Q: The target is UPF0102 protein J4N31_05215 from a Chloroflexota bacterium, possibly just one domain of it: MPSARSTLGTRGEALAAAHLEGLGMRIAARNYRSRYGEVDLVAHDGDTLVFVEVKTRRTSSYGTPEESVTPRKLDRLAKTAALYLQEHGLEQRPWRVDLLAIKLGKDGPSINHVRSIVERDPA

The starting binder is a nanobody, numbered sequentially along its chain: QVQLQESGGGLVQAGGSLRLSCVASGRTISEDLTVWFRQAPGKERKFVAAIDVEEKFYAESVKGRFTISRDNAKNTVHLQMNSLKPEDTAVYYCHSTDLETDESYWGKGTQVTVSS

The two are predicted to dock like this:
Amino acid sequence: MPSARSTLGTRGEALAAAHLEGLGMRIAARNYRSRYGEVDLVAHDGDTLVFVEVKTRRTSSYGTPEESVTPRKLDRLAKTAALYLQEHGLEQRPWRVDLLAIKLGKDGPSINHVRSIVERDPA
Amino acid sequence: QVQLQESGGGLVQAGGSLRLSCVASGRTISEDLTVWFRQAPGKERKFVAAIDVEEKFYAESVKGRFTISRDNAKNTVHLQMNSLKPEDTAVYYCHSTDLETDESYWGKGTQVTVSS
Repeated sequence: MPSARSTLGTRGEALAAAHLEGLGMRIAARNYRSRYGEVDLVAHDGDTLVFVEVKTRRTSSYGTPEESVTPRKLDRLAKTAALYLQEHGLEQRPWRVDLLAIKLGKDGPSINHVRSIVERDPA
Repeated sequence: QVQLQESGGGLVQAGGSLRLSCVASGRTISEDLTVWFRQAPGKERKFVAAIDVEEKFYAESVKGRFTISRDNAKNTVHLQMNSLKPEDTAVYYCHSTDLETDESYWGKGTQVTVSS
């Protein structure tokens, strides 16, 4: 049966996960949803929890080539992260939110990993 | 269970060629997103090339020199590396993702050393 998940977003998320694993991180969850929003990937970077927003687009798109996360989206990501930590008993762990911007195109994928667009140190 | 096994690495002179293979067992990878990464000594693992059912992708540093391909009859993905440079020296890792389940697998790597 052919998969309905063969989309631009699905390929971007798979590349993002591979990138994080290549950095030594371990993927703990994908597409975590809460009443506040969704986080694309959750990973362990040693003792730190990393919540990852993945943005994927083709490089031939016209318009703004870079994307920042709006303050509203940052707030929703932070609230979703806090809920994940609470549900898993991880409130005392350091954590951050990262952005992975992935462009797919004829020149091959480019990955811009912007670390710590939100961070919390529990102590 | 599921294993990826890289082969084809070795020592080669600058300007030479090598062909890497990533053979999967325990599942079929013909519809996976399969990615080659490399890790130079003391550096982070970096993207090299990727293939899925629709497209091939290349890092800028290897475009025109490296070609990724798939042999579905042998459940294998290849990386043909031409015009090798000393900066291509690294351990090369195969990574494959089942796009339906999001499960992924790493090989153990194969060493490529390019001498000047």

Where do they meet?

A: Mainly along a target helix bearing Thr10, Arg11, Ala14, Leu15, Ala18 and Glu21, with further contacts around Arg30, Arg58 and Leu104 to Pro109. The nanobody uses its three CDR loops and part of its framework. All structures and outcomes here are likely but unverified predictions from a model, not measurements.

Q: The first step puts tyrosine in place of Glu54 and tryptophan in place of Glu55, in CDR2. Both glutamates form salt bridges with the target's Arg11, and Glu55 also with its Arg58. What happens?

A: Predicted affinity falls, and no reliable pose emerges. Losing two acids beside arginines may be responsible, though the changes cannot be separated. The starting design stays.

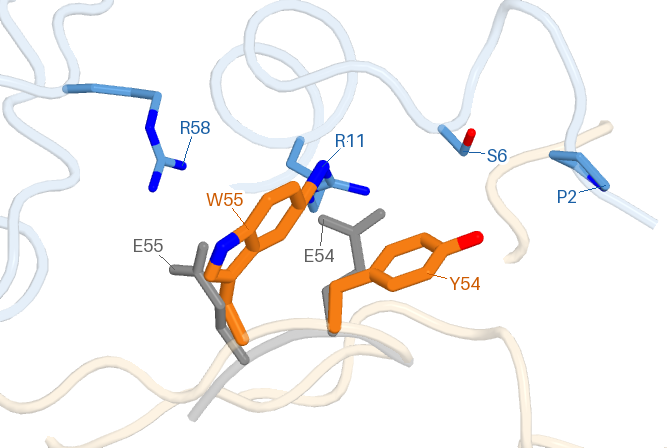
Tyrosine in place of Glu54 and tryptophan in place of Glu55 near Arg11 and Arg58, with old side chains gray, new ones orange and target residues blue. Each close-up shows one of several predicted models, with close polar atoms joined by dashes; the text goes by what most predictions agree on, which may be fewer bonds.

Q: What about methionine in place of Leu99, a CDR3 residue resting on the target's Thr10?

A: It ranks about the same and is not kept. Methionine reaches the target's Arg11 as well as Thr10, without evident benefit here.

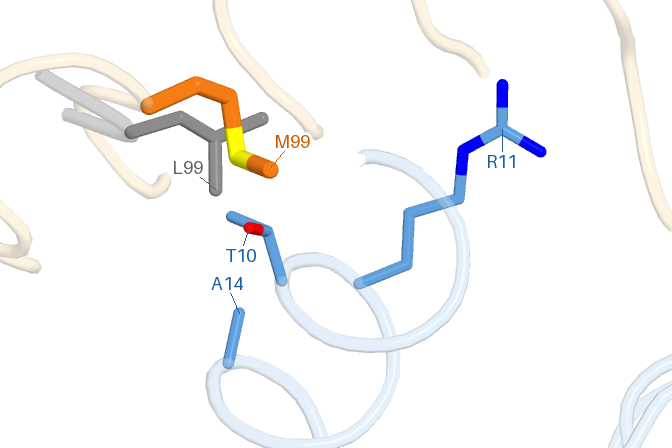
Methionine in place of Leu99, with target residues Thr10, Arg11 and Ala14.

Q: And aspartate in place of Glu54, with glycine in place of Ser104? The glutamate pairs with the target's Arg11, and the CDR3 serine hydrogen-bonds to its Glu21.

A: The pair ranks lower, with an uncertain pose, and is dropped. Aspartate has less reach and glycine has no hydroxyl, so either could be the cause.

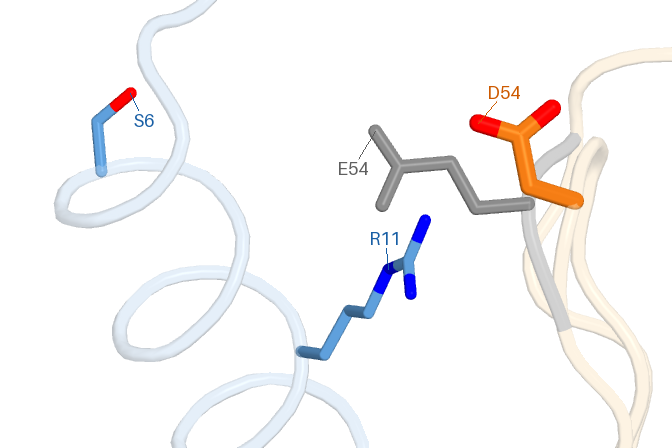
Aspartate in place of Glu54, with target residues Ser6 and Arg11.

Q: Take isoleucine in place of Leu33 and phenylalanine in place of Leu99. Leu33, in CDR1, lies against the target's Ala14 and Leu15, and Leu99 against its Thr10.

A: Together they are computed to be unfavorable and are discarded. Both positions stay hydrophobic, suggesting that shape matters, but no dependable pose shows which fits badly.

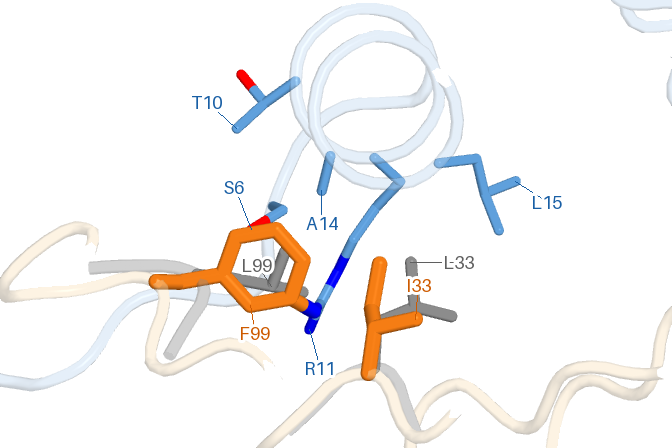
Isoleucine in place of Leu33 and phenylalanine in place of Leu99, with target residues Thr10, Arg11, Ala14 and Leu15.

Q: How does isoleucine in place of Glu55 fare alone, where the acid bridges the target's Arg11 and Arg58?

A: It is predicted to destabilize the complex, leaving the pose unresolved. A hydrocarbon cannot offset two positive charges, which probably explains it. Glu55 stays.

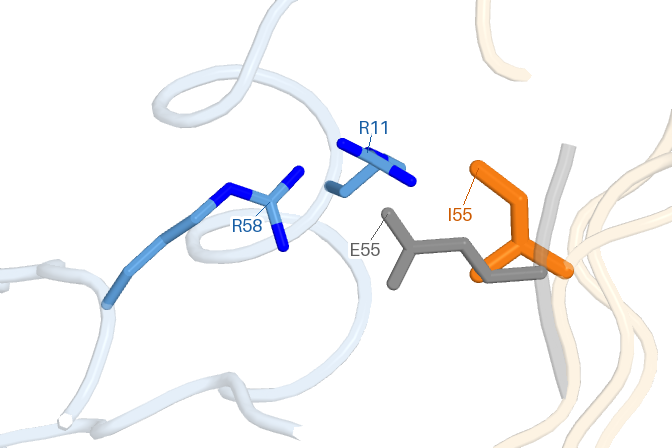
Isoleucine in place of Glu55, laid onto the earlier design's pose, with target residues Arg11 and Arg58.

Q: What of valine in place of Thr97, in CDR3 against the target's Ala14?

A: Predicted affinity falls and the binder's placement becomes uncertain, so threonine remains. The two are nearly the same shape, so the hydroxyl may matter, though the contacts do not show how.

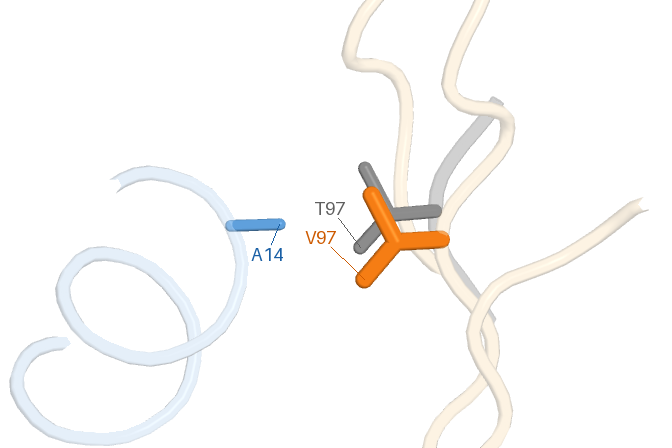
Valine in place of Thr97, with target residue Ala14.

Q: Next come threonine in place of Ala59 and lysine in place of Asp102. Ala59, in CDR2, has no steady target contact. Asp102, in CDR3, pairs with the target's Arg5, and meets its Arg30 through packing and a backbone hydrogen bond.

A: This ranks higher and becomes the best design so far. Lysine keeps both Arg30 contacts but loses the salt bridge, Thr59 makes no steady contact, and the binder's Leu33 slips off Ala14. These contacts do not explain the gain, and neither change can be credited alone.

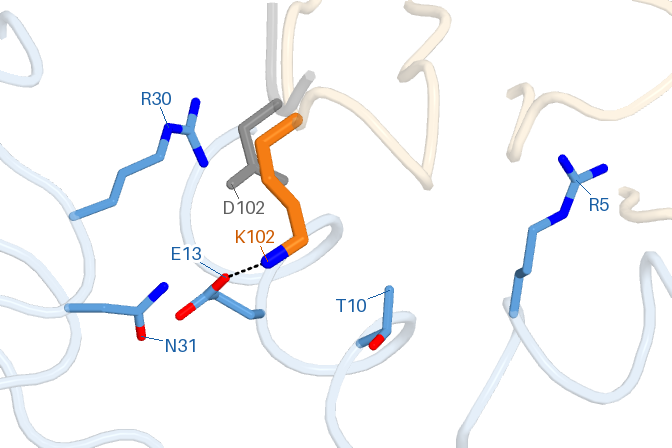
Lysine in place of Asp102, with target residues Arg5, Glu13, Arg30 and Asn31.

Q: On that design, Leu99 touches the target's Ser6 and Thr10. What does threonine in place of Leu99 do?

A: Predicted affinity falls sharply, with no trustworthy pose. A short, polar side chain probably covers too little of the helix. Leucine is retained.

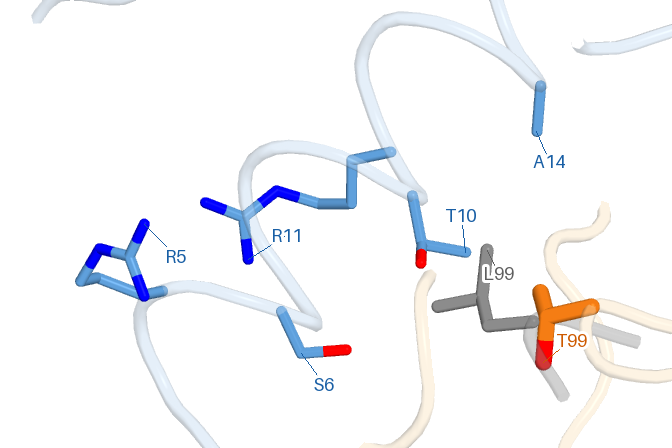
Threonine in place of Leu99, with target residues Ser6, Thr10 and Ala14.

Q: And tyrosine in place of Glu54 with valine in place of His95? Glu54 now only grazes the target's Ser3 and Arg11, while His95, in CDR3, sits on its Ala18.

A: The variant ranks far lower, has no clear pose and is set aside. Valine might leave a gap over Ala18, or tyrosine might fit poorly; this step cannot tell.

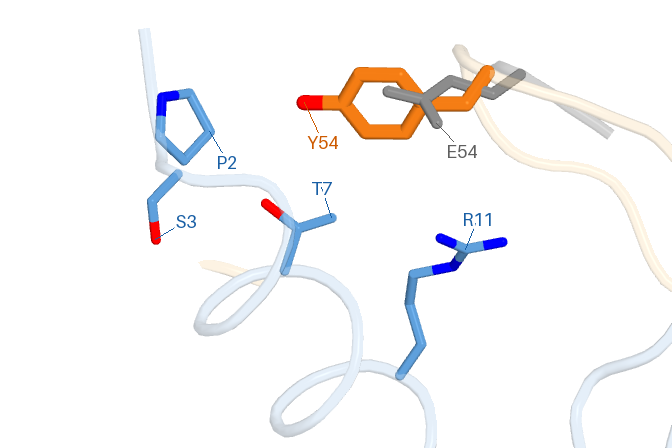
Tyrosine in place of Glu54, with target residues Ser3, Thr7 and Arg11.

Q: How about alanine in place of Val53 and lysine in place of Leu99? Val53, in CDR2, has no lasting target contact, and Leu99 still meets the target's Ser6 and Thr10.

A: They are computed to be strongly unfavorable, with the pose undetermined, and neither is kept. Lysine might be repelled by the target's nearby Arg11, but alanine could also unsettle its own loop.

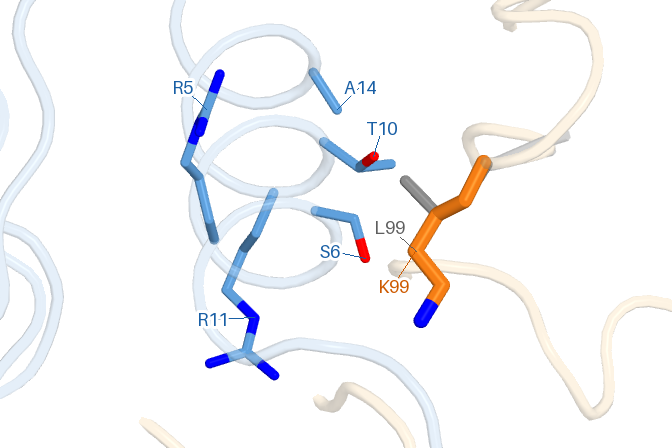
Lysine in place of Leu99, with target residues Arg5, Ser6, Thr10 and Arg11.

Q: What does methionine in place of Leu99 do in this background, with leucine on the target's Ser6 and Thr10?

A: Predicted affinity rises, making this the best design so far. Methionine spans the target's Thr10, Arg11 and Ala14, and the binder's Phe57 gains contact with Arg11. A flexible, nonpolar chain seems to follow the helix well, but since the same change was neutral earlier, the benefit apparently depends on its surroundings.

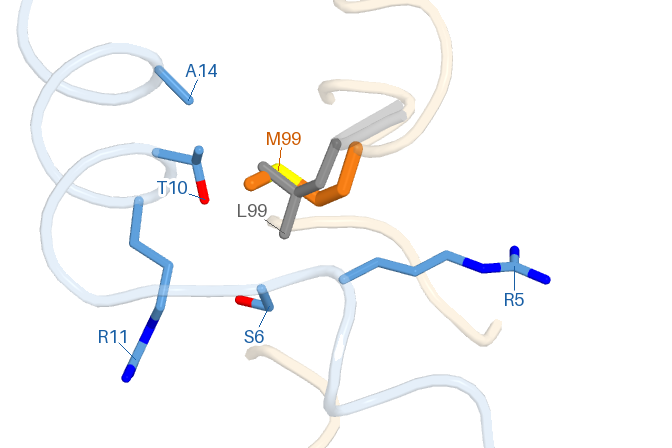
Methionine in place of Leu99, with target residues Ser6, Thr10, Arg11 and Ala14.

Q: Consider glycine in place of Asp52 and arginine in place of Ser104. Asp52, in CDR2, forms a salt bridge with the target's Arg11, and Ser104 hydrogen-bonds to its Glu21.

A: These are predicted to destabilize the complex greatly and are dropped. No credible pose results. The missing acid and a bulky cation near the target's Arg30 are both plausible causes.

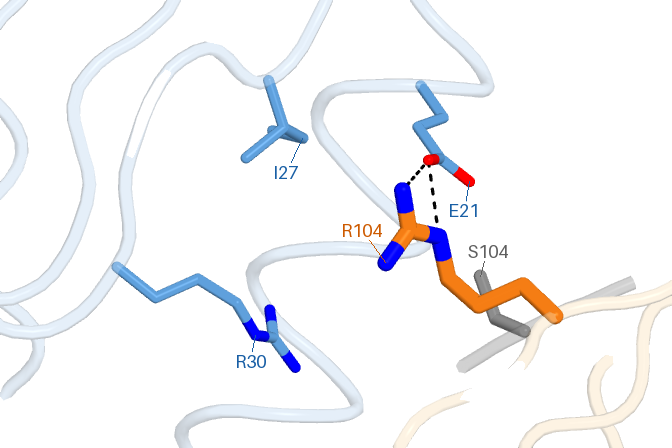
Arginine in place of Ser104, with target residues Glu21, Ile27 and Arg30.

Q: What about phenylalanine in place of Leu33, which at this point touches only the target's Ala14?

A: It ranks higher and is carried forward. The ring covers the target's Arg11, Ala14 and Leu15, probably filling the space above the small alanine more fully. That seems to outweigh losses in the framework, where the binder's Glu44 and Lys63 give up salt bridges to Arg115 and Asp107, and its Arg45 leaves Gly22.

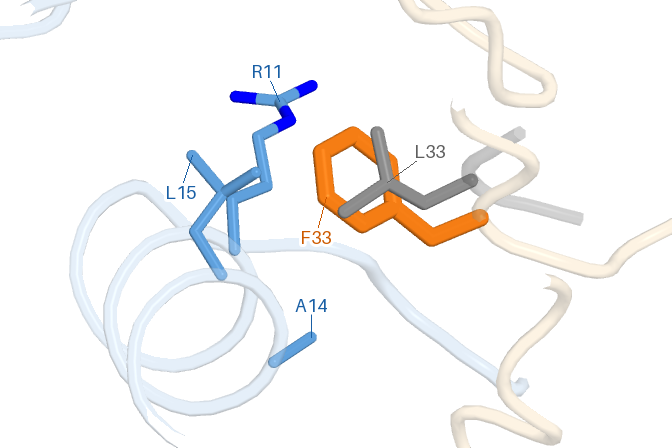
Phenylalanine in place of Leu33, with target residues Arg11, Ala14 and Leu15.

Q: And threonine in place of Asp52, the acid paired with the target's Arg11?

A: There is a large fall in predicted affinity, so aspartate stays. Threonine still touches Arg11 but cannot form the salt bridge, and the binder's Phe57 loses its contact with that arginine. The charge probably helps hold Arg11 where its neighbours can pack against it.

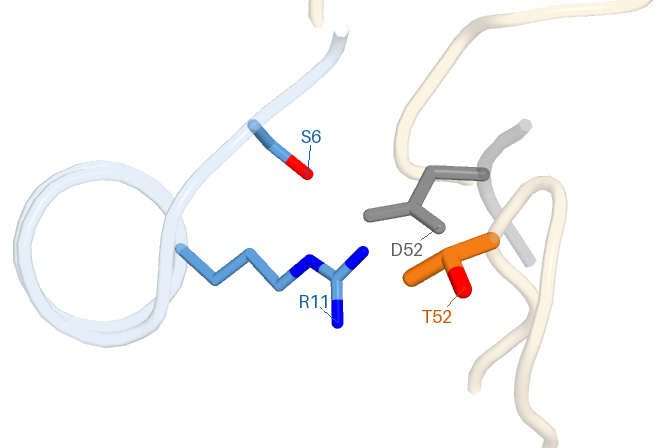
Threonine in place of Asp52, with target residues Ser6 and Arg11.

Q: Val35, in CDR1, rests on the target's Leu15. How does tyrosine in place of Val35 fare?

A: It is computed to be highly unfavorable and is not adopted. The pose is unreliable, but a large ring may simply lack room against the helix.

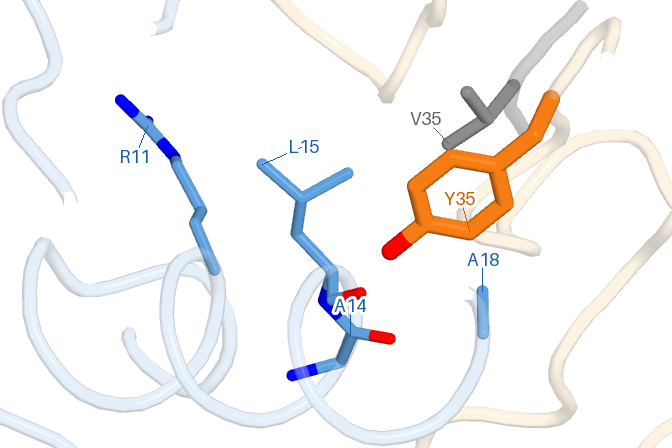
Tyrosine in place of Val35, with target residues Ala14, Leu15 and Ala18.

Q: Now take phenylalanine in place of Glu54 and arginine in place of Glu100. Here Glu54 pairs with the target's Arg11, while Glu100, in CDR3, just brushes its Pro2.

A: Predicted affinity rises steeply, and this becomes the best design so far. Phe54 lies on the target's Thr7, while Arg100 has no steady contact. The binder's Phe47, Glu55 and Phe57 gain packing on Gly108, Arg11 and Lys106 respectively, although its Val35 leaves Leu15 and its Lys63 loses a hydrogen bond to the Lys106 backbone.

With Asp52 and Glu55 still serving Arg11, a third acid may be dispensable. Yet the ring and the altered charge cannot be credited separately, and the similar tyrosine appeared only in pairs that ranked lower.

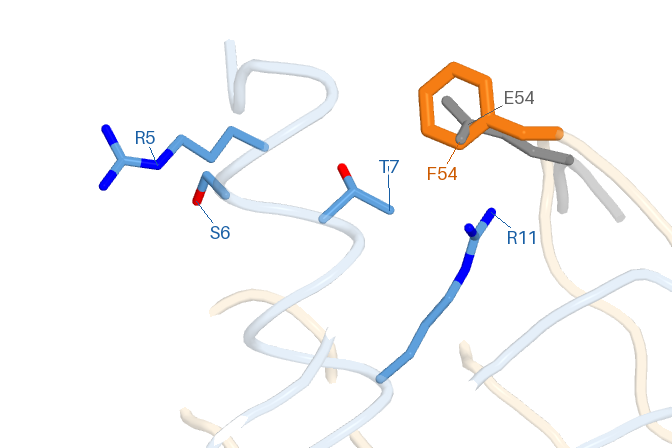
Phenylalanine in place of Glu54, with target residues Ser6, Thr7 and Arg11.

Q: What about tryptophan in place of Phe54 and valine in place of Tyr58? Phe54 sits on the target's Thr7, and Tyr58, in CDR2, shares a backbone-to-backbone hydrogen bond with its Lys106.

A: Predicted affinity is essentially unchanged, and neither is kept. Tryptophan touches the target's Met1 as well as Thr7. Valine preserves the hydrogen bond, as one might expect when only backbone atoms are involved.

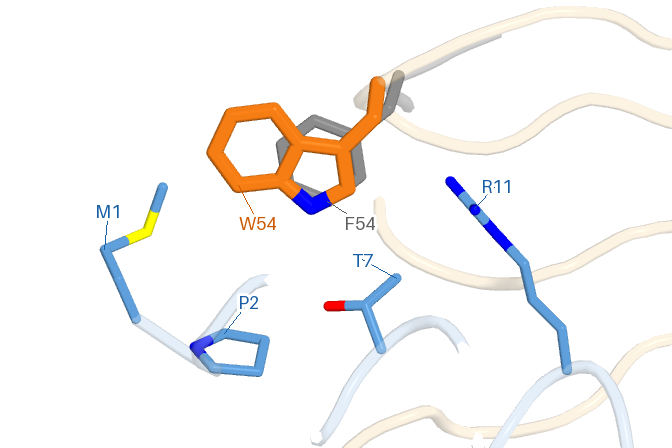
Tryptophan in place of Phe54, with target residues Met1, Pro2, Thr7 and Arg11.

Q: Which design is best overall?

A: The one carrying Phe33, Phe54, Thr59, Met99, Arg100 and Lys102, which ranks far higher than the start and has a confidently predicted interface: QVQLQESGGGLVQAGGSLRLSCVASGRTISEDFTVWFRQAPGKERKFVAAIDVFEKFYTESVKGRFTISRDNAKNTVHLQMNSLKPEDTAVYYCHSTDMRTKESYWGKGTQVTVSS

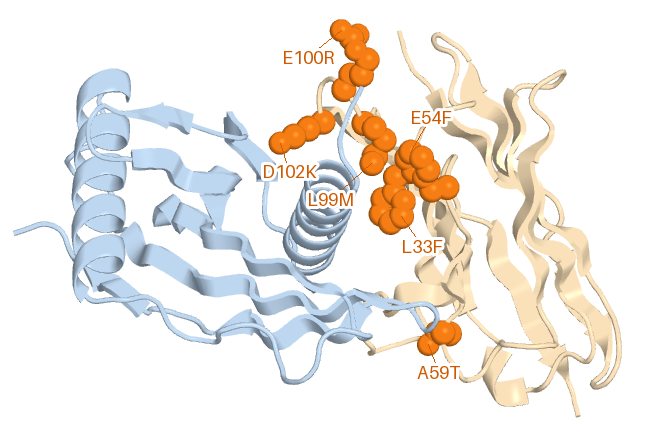
The whole final complex, with the target pale blue, the binder pale orange and side chains that differ from the start as orange spheres.

Q: What does this target want from a binder?

A: The predictions favor acids at binder positions 52 and 55, both pairing with the target's Arg11, and Glu55 also with Arg58. Around them they favor nonpolar cover: Phe33 over Arg11, Ala14 and Leu15, Phe57 between Arg11 and the target's Leu104 to Lys106, and flexible Met99 on Thr10.

An aromatic ring at binder position 54 on Thr7 also appears suitable, as does Lys102, which in the final model pairs with the target's Glu13 and hydrogen-bonds to Arg30 and Asn31. Neither was tested alone. The binder's Phe37, His95 and Trp106 cover Ala18, its Phe47 meets Leu15 and Pro109, and its position 58 contributes through the backbone.

In the binder, the predictions argue against removing the charge at 52 or 55, a bulky ring at 35, a short polar residue at 99, and valine in place of Thr97.